Nanobody design notes: an AIG2-like domain and its mixed aromatic and charged face

The chemical problem here is a surface of two characters. Aromatic and aliphatic side chains on a helix and nearby loops offer greasy contact, while arginines close by carry positive charge that needs an acidic partner or water. A binder has to cover the first without leaving the second unpaired. The target is a gamma-glutamylcyclotransferase AIG2-like domain-containing protein from Bacteria, and the binder is a nanobody. All structures and outcomes below are computed; no binding change has been confirmed by measurement. Numbering is sequential along each chain as shown.

Target sequence: MKQYYLAYGSNLNLRQMEWRCPTAKAVGTAVIKDYELLFKGSKTGAYLTIEPKVGAEVPVAVWSVEPADEQRLDVYEGYPAFYYKAELDLPVRYFSGKTVARTAFVYIMHEERPLGLPSGSYVRTCLEGYRNFGFDESILLTALDNSRRVANESG
Starting nanobody sequence: QVQLVQSGGGLVQAGGSLRLSCAASVRLSSINLIGWYRQAPGKQRELVADITSAGSANYADSGKGRFTISRDNAKNTVYLQMNRLKPEDTAVYYCHAHYFSDGPEHAWGQGTQVTVSS

Structure prediction before any mutation:
């Protein structure tokens, strides 16, 4: 049975997603309300996640995925150890022109990880994704500025 | 750090077969995804086939039906069997592993030339 997947990071990049999940199809966009976008760290760099924040919003692409696509996404995301999955109910604005409420899953990084500085190439991949979907790039740049501000605080 | 050592390339006539090998320095079960990319001169690197730690294989359209990826867990080795080779399959083939330590990691093999003559 097909599932709906919400992408807010590098899987907004159409070329990357074609590579990772060749049977997935972008069907529309949505907005995750009361969540903020963050770059959080690991030894290999920082990667995007979302966490609750009243008044904030995160734009997402909505992908229709087959079970095999989800299994591959789990692999790429290091589920369940690096990212976990959550389900959200939200209105999906289909490219066909209709808005329909759907249940969709999203990957969220475990919250104990600190803010971190992403690589330039990761940021570029995510920015291309934002441009693919016409999303407000200031959301991504705010997440990056937040990480830069924290990194510059020397205590 | 995972190390990948490739073997098995070479020159073959169109219609022929080759088997590529990629030996990992760790157990294959500790590698989330392992497989093969290829890059022809003047082209972008592209996925050929990969296989998850659970044994689920995926194939790019260019080799679907002709290529088979498989694992030998005892030898920590992944194989790409390539049948009915075409001149268009000529490329350098790279083994790639995606795995997690503290976060996502990637390892690449040294590359193996495959040349298919008409």
């Amino acid at each position: 049975m097909k599932q709906y997947y919400l992408a807010y990071g590098s899987n907004l990049n159409l070329r990357q997603m074609e590579w990772r999940c060749p049977t997935a199809k972008a069907v529309g966009t949505a907005v995750i309300k009361d969540y903020e976008l963050l770059f959080k760290g690991s030894k290999t760099g920082a990667y995007l996640t979302i966490e609750p924040k009243v008044g904030a919003e995160v734009p997402v692409a909505v992908w229709s995925v087959e079970p095999a696509d989800e299994q591959r996404l789990d692999v790429y995301e290091g589920y369940p150890a690096f990212y976990y999955k959550a389900e959200l109910d939200l209105p999906v604005r289909y490219f066909s022109g209709k808005t329909v409420a759907r249940t969709a899953f999203v990957y969220i990084m475990h919250e104990e990880r600190p803010l971190g500085l992403p690589s330039g190439s990761y940021v570029r991949t995510c920015l291309e994704g934002y441009r693919n979907f016409g999303f407000d790039e200031s959301i991504l740049l705010t997440a990056l500025d937040n990480s830069r501000r924290v990194a510059n605080e020397s205590g | 750090q995972v190390q990948l050592v490739q073997s098995g390339g070479g020159l073959v006539q169109a219609g022929g077969s080759l088997r590529l090998s990629c030996a990992a320095s760790v157990r294959l079960s500790s590698i989330n995804l392992i497989g093969w990319y290829r890059q022809a001169p003047g082209k972008q690197r592209e996925l050929v086939a990969d296989i998850t730690s659970a044994g689920s294989a995926n194939y790019a359209d260019s080799g679907k039906g002709r290529f088979t990826i498989s694992r030998d867990n005892a030898k920590n080795t992944v194989y790409l069997q390539m049948n009915r080779l075409k001149p268009e399959d000529t490329a350098v083939y790279y083994c790639h592993a995606h795995y997690f330590s503290d976060g996502p990691e990637h390892a690449w093999g040294q590359g193996t030339q495959v040349t298919v003559s008409s």

In the starting model, the binder's CDR3 does much of the work. His98 and Phe100 lie on the target's Tyr76, and Phe100 also reaches Glu77, Gly78 and Phe82. Asp102 pairs with Arg113, and Pro104 sits on Tyr47 and Phe82. From CDR2, Asp50 forms a salt bridge with Arg72, while Thr52 meets Val75. Leu33 in CDR1 also covers Tyr76, and framework residues Gln44 and Leu47 meet Arg15 and Trp19. Each round edits the parent sequence, meaning the best-ranked design so far.

Round 1. The edits are D50N+S56T+D102F+E105V. In the parent sequence, Asp50 pairs with Arg72 and Ser56 has no lasting contact. Asp102 forms a salt bridge with Arg113, contacts Ser42 and Lys43, and hydrogen-bonds to the backbone of Lys43; its own backbone bonds to Arg113. Glu105 rests on Thr44. The variant ranks far worse in silico, so the parent sequence stays. Its binding pose is too uncertain to read new contacts. Two acidic side chains that face arginines are gone, and lost charge pairing is a likely reason, though four edits came together.

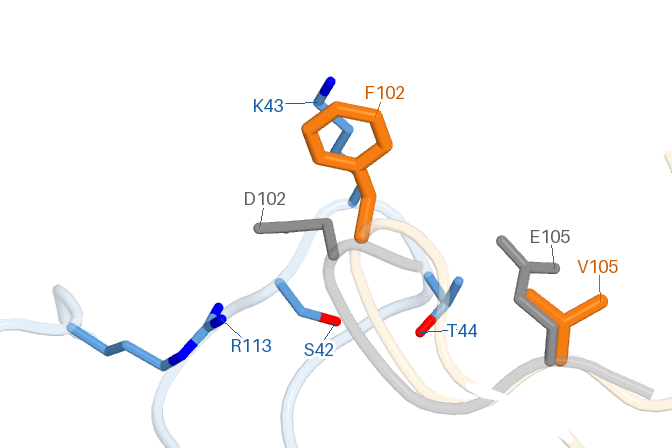
Close-up of D102F and E105V laid onto the earlier design's pose, near Ser42, Lys43, Thr44 and Arg113; old side chains are gray, new ones orange and target residues blue. These views use one predicted model apiece and draw its polar contacts as dashes; some don't hold up in repeat predictions, and the text doesn't count them.

Round 2. The edit is H98F, in CDR3. His98 lies against the target's Tyr76 and hydrogen-bonds to that residue's backbone. The predicted effect is positive, and H98F joins the parent sequence. Phe98 keeps the contact with Tyr76 but gives up the hydrogen bond, while Ser56 gains one to Arg72. The likely reason is that a nonpolar aromatic ring suits Tyr76 better than a polar one.

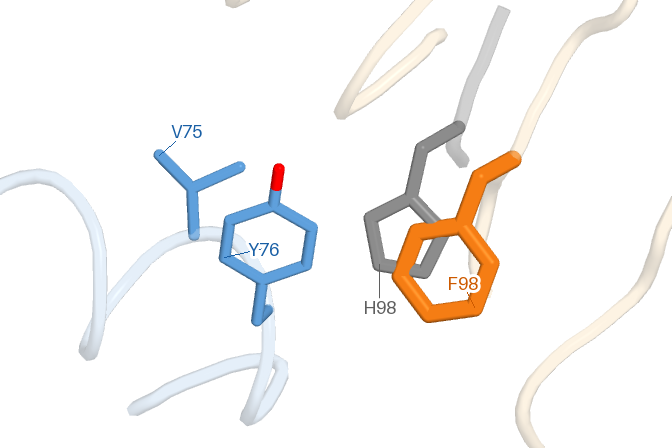
Close-up of H98F beside the target's Val75 and Tyr76.

Round 3. The edits are D50L+T52H+F100D+D102A. Asp50 now contacts Trp19 and hydrogen-bonds to it, as well as pairing with Arg72. Thr52 touches Val75, Phe100 covers Glu77, Gly78 and Phe82, and Asp102 holds Arg113 and the Lys43 backbone while resting on Ser42. The variant is predicted to destabilize the complex severely, and none of it is kept. The model gives no trustworthy placement for the new side chains. One plausible factor is F100D, which puts a negative charge where a ring had been, close to the target's own Glu77; the edits cannot be separated.

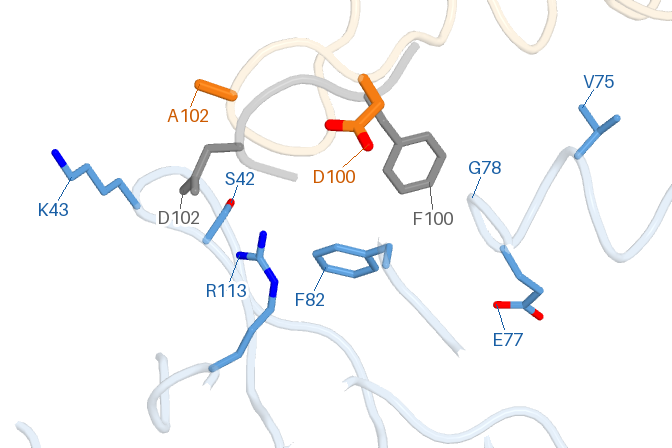
Close-up of F100D and D102A laid onto the earlier design's pose, near Ser42, Lys43, Val75, Glu77, Gly78, Phe82 and Arg113.

Round 4. The edits are Y59F+F100G+P104E. Tyr59 makes only slight contact with Trp19, Phe100 covers Glu77, Gly78 and Phe82, and Pro104 lies on Tyr47 and Phe82. The variant scores far below the parent sequence, which is retained. Again the pose is not reliable enough to assign contacts. Glycine has no side chain to replace the ring at position 100, which probably costs greasy contact, but the round does not show how much each edit contributes.

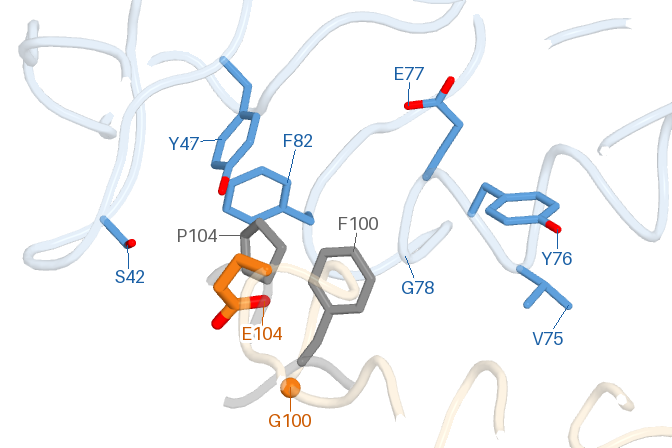
Close-up of P104E and F100G laid onto the earlier design's pose, near Ser42, Tyr47, Val75, Tyr76, Glu77, Gly78 and Phe82.

Round 5. The edits are T52V+F100S+D102M. Thr52 rests on Val75, Phe100 covers Glu77, Gly78 and Phe82, and Asp102 keeps its salt bridge with Arg113, its bond to the Lys43 backbone and its contact with Ser42. In silico the variant underperforms by a wide margin, and the parent sequence is unchanged. No dependable interface emerges for the new residues. Methionine cannot pair with Arg113 and serine is small and polar, so either change may hurt; the data do not say which matters more.

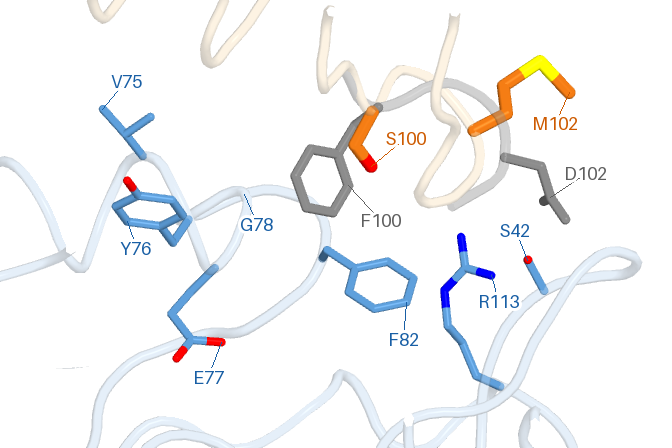
Close-up of F100S and D102M laid onto the earlier design's pose, near Ser42, Val75, Tyr76, Glu77, Gly78, Phe82 and Arg113.

Round 6. The edits, all in CDR2, are D50G+T52V+S53I+N58I. Asp50 contacts Trp19 and Arg72, Thr52 rests on Val75, Ser53 only grazes Val75, and Asn58 touches Trp19 and hydrogen-bonds to its backbone. The predicted effect is strongly negative, so the edits are dropped. Gly50 makes no lasting contact, Val52 and Ile53 only brush Val75, and Ile58 moves to Arg72. Ser56 also loses its hydrogen bonds to Arg72. The likely reason is poorer polar and charge pairing around that arginine, with the blame shared among four edits.

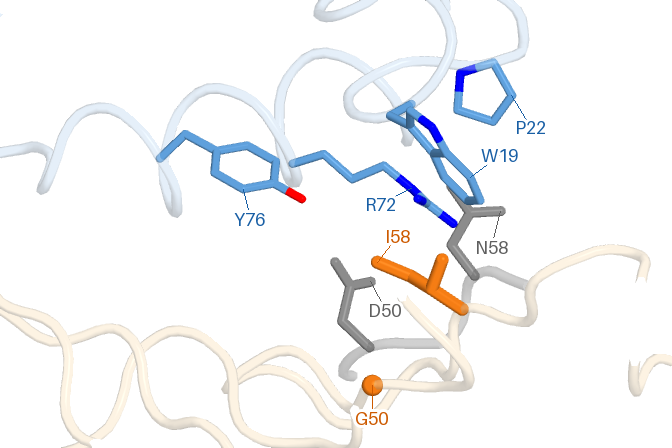
Close-up of N58I and D50G near the target's Trp19, Pro22, Arg72 and Tyr76.

Round 7. The edits are T52I+N58V+F100W. Thr52 rests on Val75, Asn58 holds Trp19 through contact and a backbone-directed hydrogen bond, and Phe100 covers Glu77, Gly78 and Phe82. The variant outperforms the parent sequence in silico, and all three edits are carried forward. Ile52 stays on Val75, and Val58 now lies on Pro22 and Arg72. Trp100 keeps the old contacts, adds Tyr76 and hydrogen-bonds to the backbone of Val75. Asp50 loses its contacts with Trp19 but keeps Arg72. Larger nonpolar surface is a reasonable explanation, though the gain belongs to the set.

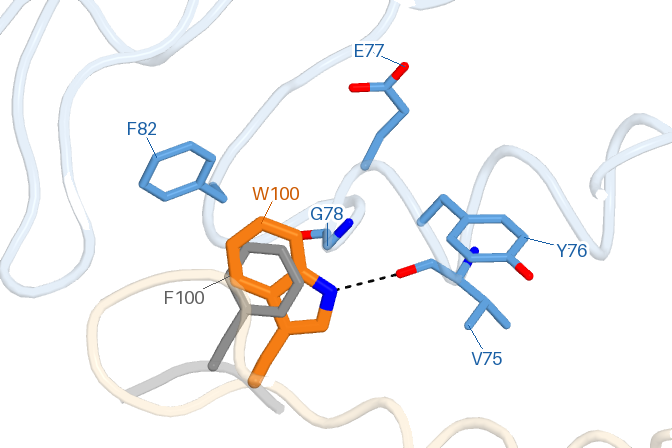
Close-up of F100W among the target's Val75, Tyr76, Glu77, Gly78 and Phe82.

Round 8. The edit is P104Y, late in CDR3. Pro104 rests on Tyr47, and its backbone hydrogen-bonds to Thr44. The variant ranks far worse, and proline stays. Tyr104 actually gains contacts: it keeps Thr44 and Tyr47, adds Tyr76, Glu77 and Phe82, and hydrogen-bonds to the backbones of Tyr76 and Glu77. Meanwhile, Trp100 loses its bond to Val75 and its contact with Tyr76, and Gln44 loses Arg15. The bulkier side chain probably competes with Trp100 for space, so a longer contact list does not guarantee a better prediction.

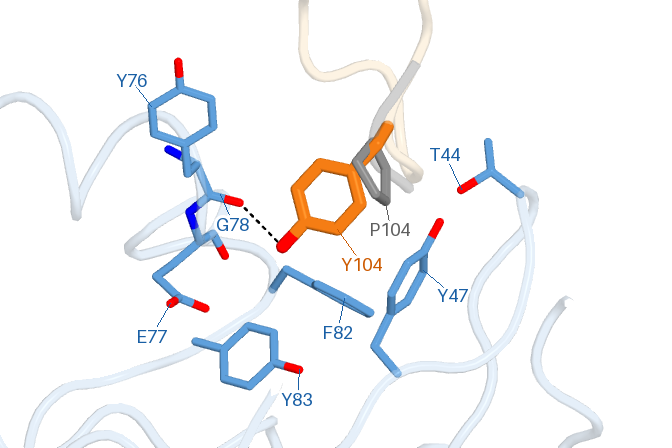
Close-up of P104Y near the target's Thr44, Tyr47, Tyr76, Glu77, Gly78, Phe82 and Tyr83.

Round 9. The edit is W100L. Trp100 covers Tyr76, Glu77, Gly78 and Phe82 and hydrogen-bonds to the backbone of Val75. Leucine at this position is predicted to destabilize the complex by a large amount, so tryptophan remains. Leu100 keeps only Gly78, while Pro104 picks up Phe82. With no other edit present, the result points to position 100 itself: leucine is smaller, is not aromatic and cannot make the side-chain hydrogen bond.

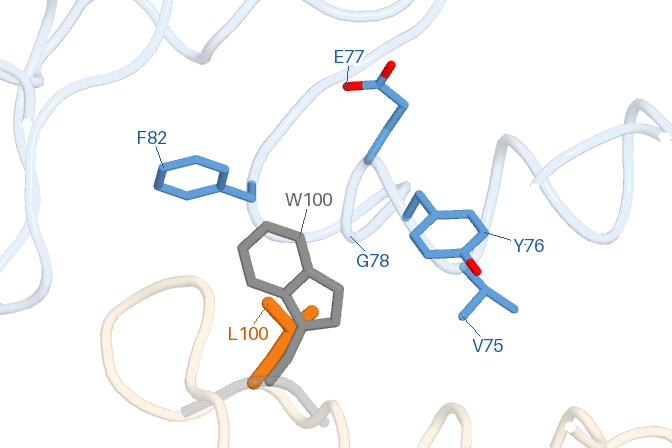
Close-up of W100L near the target's Val75, Tyr76, Glu77, Gly78 and Phe82.

Round 10. The edits are L33I+D50L+G103S. Leu33 lies on Tyr76, Asp50 pairs with Arg72, and Gly103 lightly touches Ser42, Thr44 and Phe82. The variant scores far below the parent sequence, which stands. Ile33 reaches both Val75 and Tyr76, but Leu50 only grazes Tyr76 and Ser103 no longer meets Phe82. Ile52 and Phe98 lose Val75, and Val58 loses Arg72. Loss of the acidic partner for Arg72 is a likely contributor, not a proven sole cause.

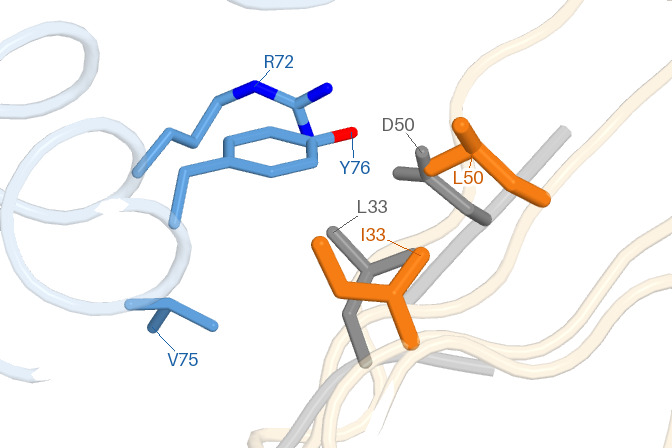
Close-up of L33I and D50L near the target's Arg72, Val75 and Tyr76.

Round 11. The edit is N32T, in CDR1. Asn32 makes only marginal contact with Val75. The predicted effect is negative, though not drastic, and asparagine is kept. Thr32 touches Val75 just as lightly, and no other contact changes. The contacts therefore do not explain the result.

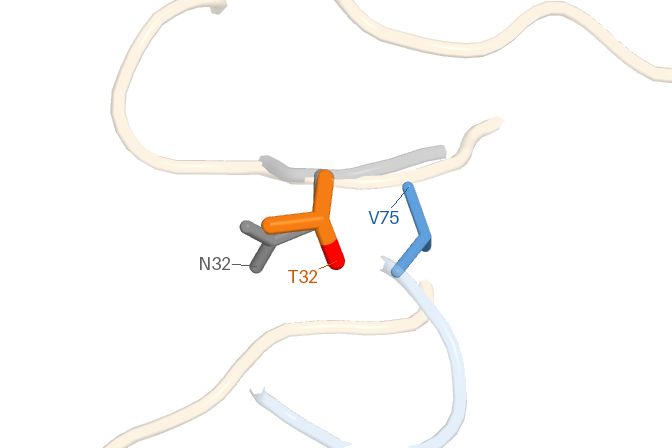
Close-up of N32T beside the target's Val75.

Round 12. The edits are N32Y+I52A+W100L. Asn32 brushes Val75, Ile52 rests firmly on it, and Trp100 spans Tyr76, Glu77, Gly78 and Phe82 with a hydrogen bond to the Val75 backbone. The combination ranks far worse in silico and is not adopted. Its modelled pose is too doubtful for a contact comparison. W100L alone is already strongly unfavorable in round 9, so it may account for much of the drop; the shares of the other two edits remain unknown.

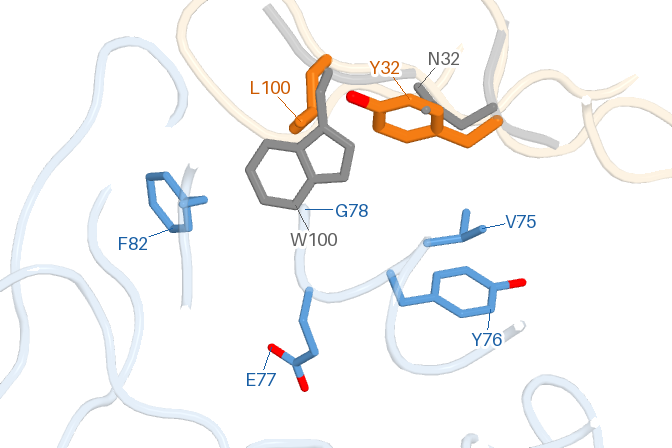
Close-up of W100L and N32Y laid onto the earlier design's pose, near Val75, Tyr76, Glu77, Gly78 and Phe82.

Round 13. The edits are L33F+F98R+G103L. Leu33 covers Tyr76, Phe98 covers Val75 and Tyr76, and Gly103 lightly meets Ser42, Thr44 and Phe82. The variant underperforms the parent sequence badly, and the edits are discarded. Phe33 spreads over Arg72, Val75 and Tyr76, and Leu103 reaches Gly45, Tyr47 and Phe82. Arg98 stays on Tyr76 and bonds to its backbone, but sits near the target's Arg20. Trp100 loses Tyr76, and Asp102 loses Lys43. Repulsion between the two arginines is one probable cost among three edits.

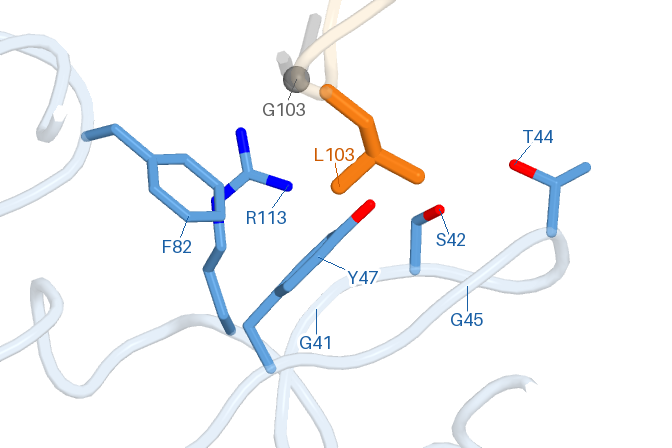
Close-up of G103L near the target's Gly41, Ser42, Thr44, Gly45, Tyr47, Phe82 and Arg113.

Round 14. The edits are A54S+S56H+F98L+S101G. Ala54 and Ser56 only graze Gln71, Phe98 covers Val75 and Tyr76, and Ser101 has no lasting contact. The variant ranks better than the parent sequence and replaces it. Ser54 now hydrogen-bonds to Gln71, His56 rests on Ala68, and Leu98 retains both of its predecessor's contacts. Gly101 still touches nothing, and Trp100 loses Tyr76. The new CDR2 contacts are a plausible source of the gain, which cannot be assigned to any one edit.

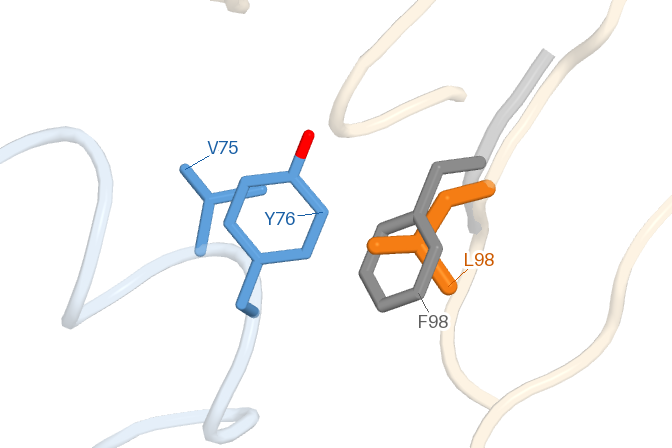
Close-up of F98L beside the target's Val75 and Tyr76.

Round 15. The edits are H56N+V58N+W100F. His56 lies on Ala68, Val58 on Pro22 and Arg72, and Trp100 on Glu77, Gly78 and Phe82 with its bond to the Val75 backbone. The variant scores below the parent sequence, which is retained. Asn56 bonds to the Ala68 backbone and meets Arg72; Asn58 keeps its contacts and bonds to the Trp19 backbone. Phe100 keeps its surface contacts but loses the Val75 bond. Tyr37 loses Trp19, and Leu98 loses Val75. The extra polar bonds apparently do not repay these losses, though the edits are not separable.

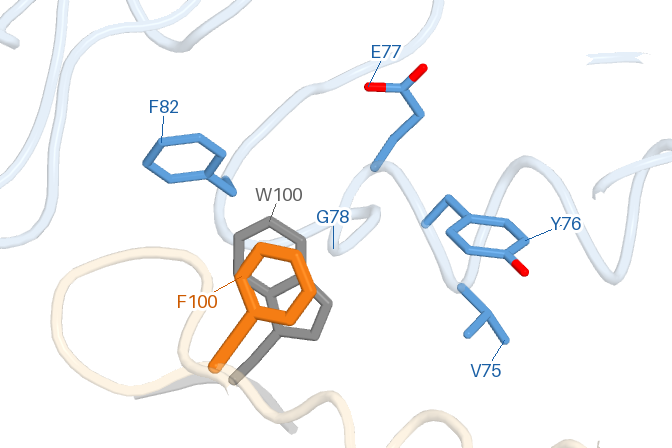
Close-up of W100F near the target's Val75, Tyr76, Glu77, Gly78 and Phe82.

Round 16. The edits are L33F+I52V+V58L+G103D. Leu33 covers Tyr76; Ile52 lies on Gln71, Arg72 and Val75; Val58 lies on Pro22 and Arg72; and Gly103 lightly touches Ser42, Thr44 and Phe82. The predicted effect is strongly negative, and the parent sequence holds. The pose cannot be trusted in detail, so no contacts explain the drop, and four simultaneous edits leave the cause open.

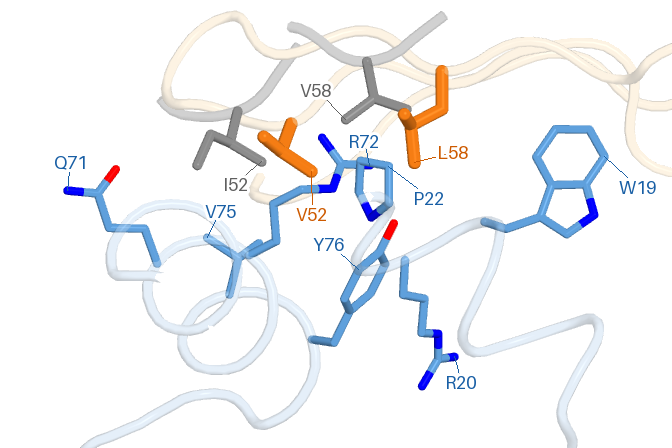
Close-up of V58L and I52V laid onto the earlier design's pose, near Trp19, Arg20, Pro22, Gln71, Arg72, Val75 and Tyr76.

Round 17. The edit is L33I. Leu33 rests on Tyr76. The variant ranks worse, and leucine stays. Ile33 keeps Tyr76 and gains Val75, but Leu98 loses its own contact with Val75. Leucine and isoleucine match in size and polarity, so the difference is probably one of shape, with one contact traded for another.

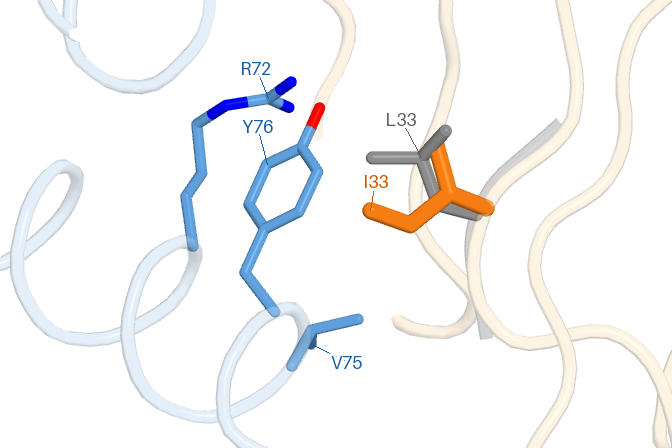
Close-up of L33I near the target's Arg72, Val75 and Tyr76.

Round 18. The edit is I52D, in CDR2. Ile52 covers Gln71, Arg72 and Val75. The aspartate variant is predicted to destabilize the complex, so isoleucine is kept. Asp52 makes no lasting contact, even with Arg72 close by. Ser54 also loses its bond to Gln71, and His56 its contact with Ala68. The likely reason is that a small charged side chain cannot replace the greasy cover isoleucine gives.

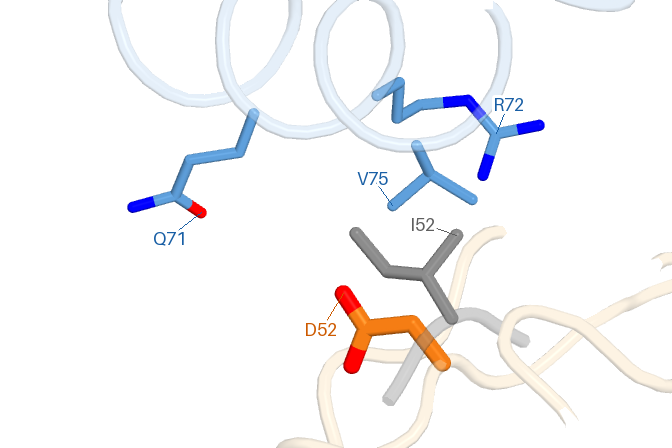
Close-up of I52D near the target's Gln71, Arg72 and Val75.

The overall best is the round 14 design, which carries T52I, A54S, S56H, N58V, H98L, F100W and S101G relative to the start. It is predicted to rank far better than the starting nanobody, and its modelled interface is confident.

Final nanobody sequence: QVQLVQSGGGLVQAGGSLRLSCAASVRLSSINLIGWYRQAPGKQRELVADIISSGHAVYADSGKGRFTISRDNAKNTVYLQMNRLKPEDTAVYYCHALYWGDGPEHAWGQGTQVTVSS

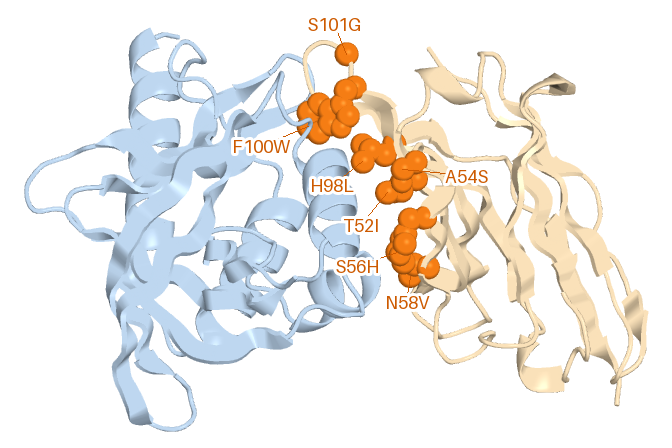
The whole final complex, with the target in pale blue, the binder in pale orange and the side chains that differ from the start as orange spheres.

What this target wants from a binder, as far as the predictions go, is a nonpolar center held between acidic anchors. Position 100 favors a large aromatic side chain over Glu77, Gly78 and Phe82. Leucine alone is strongly unfavorable there, and aspartate, glycine and serine appear only in failing combinations. Tryptophan arrives in a favorable set, but its edge over phenylalanine is never isolated. Position 98 favors a nonpolar residue against Val75 and Tyr76: phenylalanine alone improves on histidine, and leucine works within a favorable set.

Position 52 favors isoleucine, since aspartate alone ranks worse; valine, alanine and histidine fare badly only in company. Position 33 favors leucine over isoleucine. Valine at 58, serine at 54 and histidine at 56 belong to improved sets, so their separate worth is unproven.

Aspartates at 50 and 102 are best kept facing Arg72 and Arg113. Every combination that removes either one ranks far worse, although neither loss is tested alone. Proline at 104 is also worth keeping, as tyrosine alone is strongly unfavorable. Glycine at 103 has been replaced only in failing groups, which is reason for caution rather than proof.

The predictions advise against putting charge into the greasy center, shrinking the side chain at 100, or adding bulk at 104. They also warn against judging an edit by its own new contacts, because several edits that gain some disturb a neighbor and still rank lower.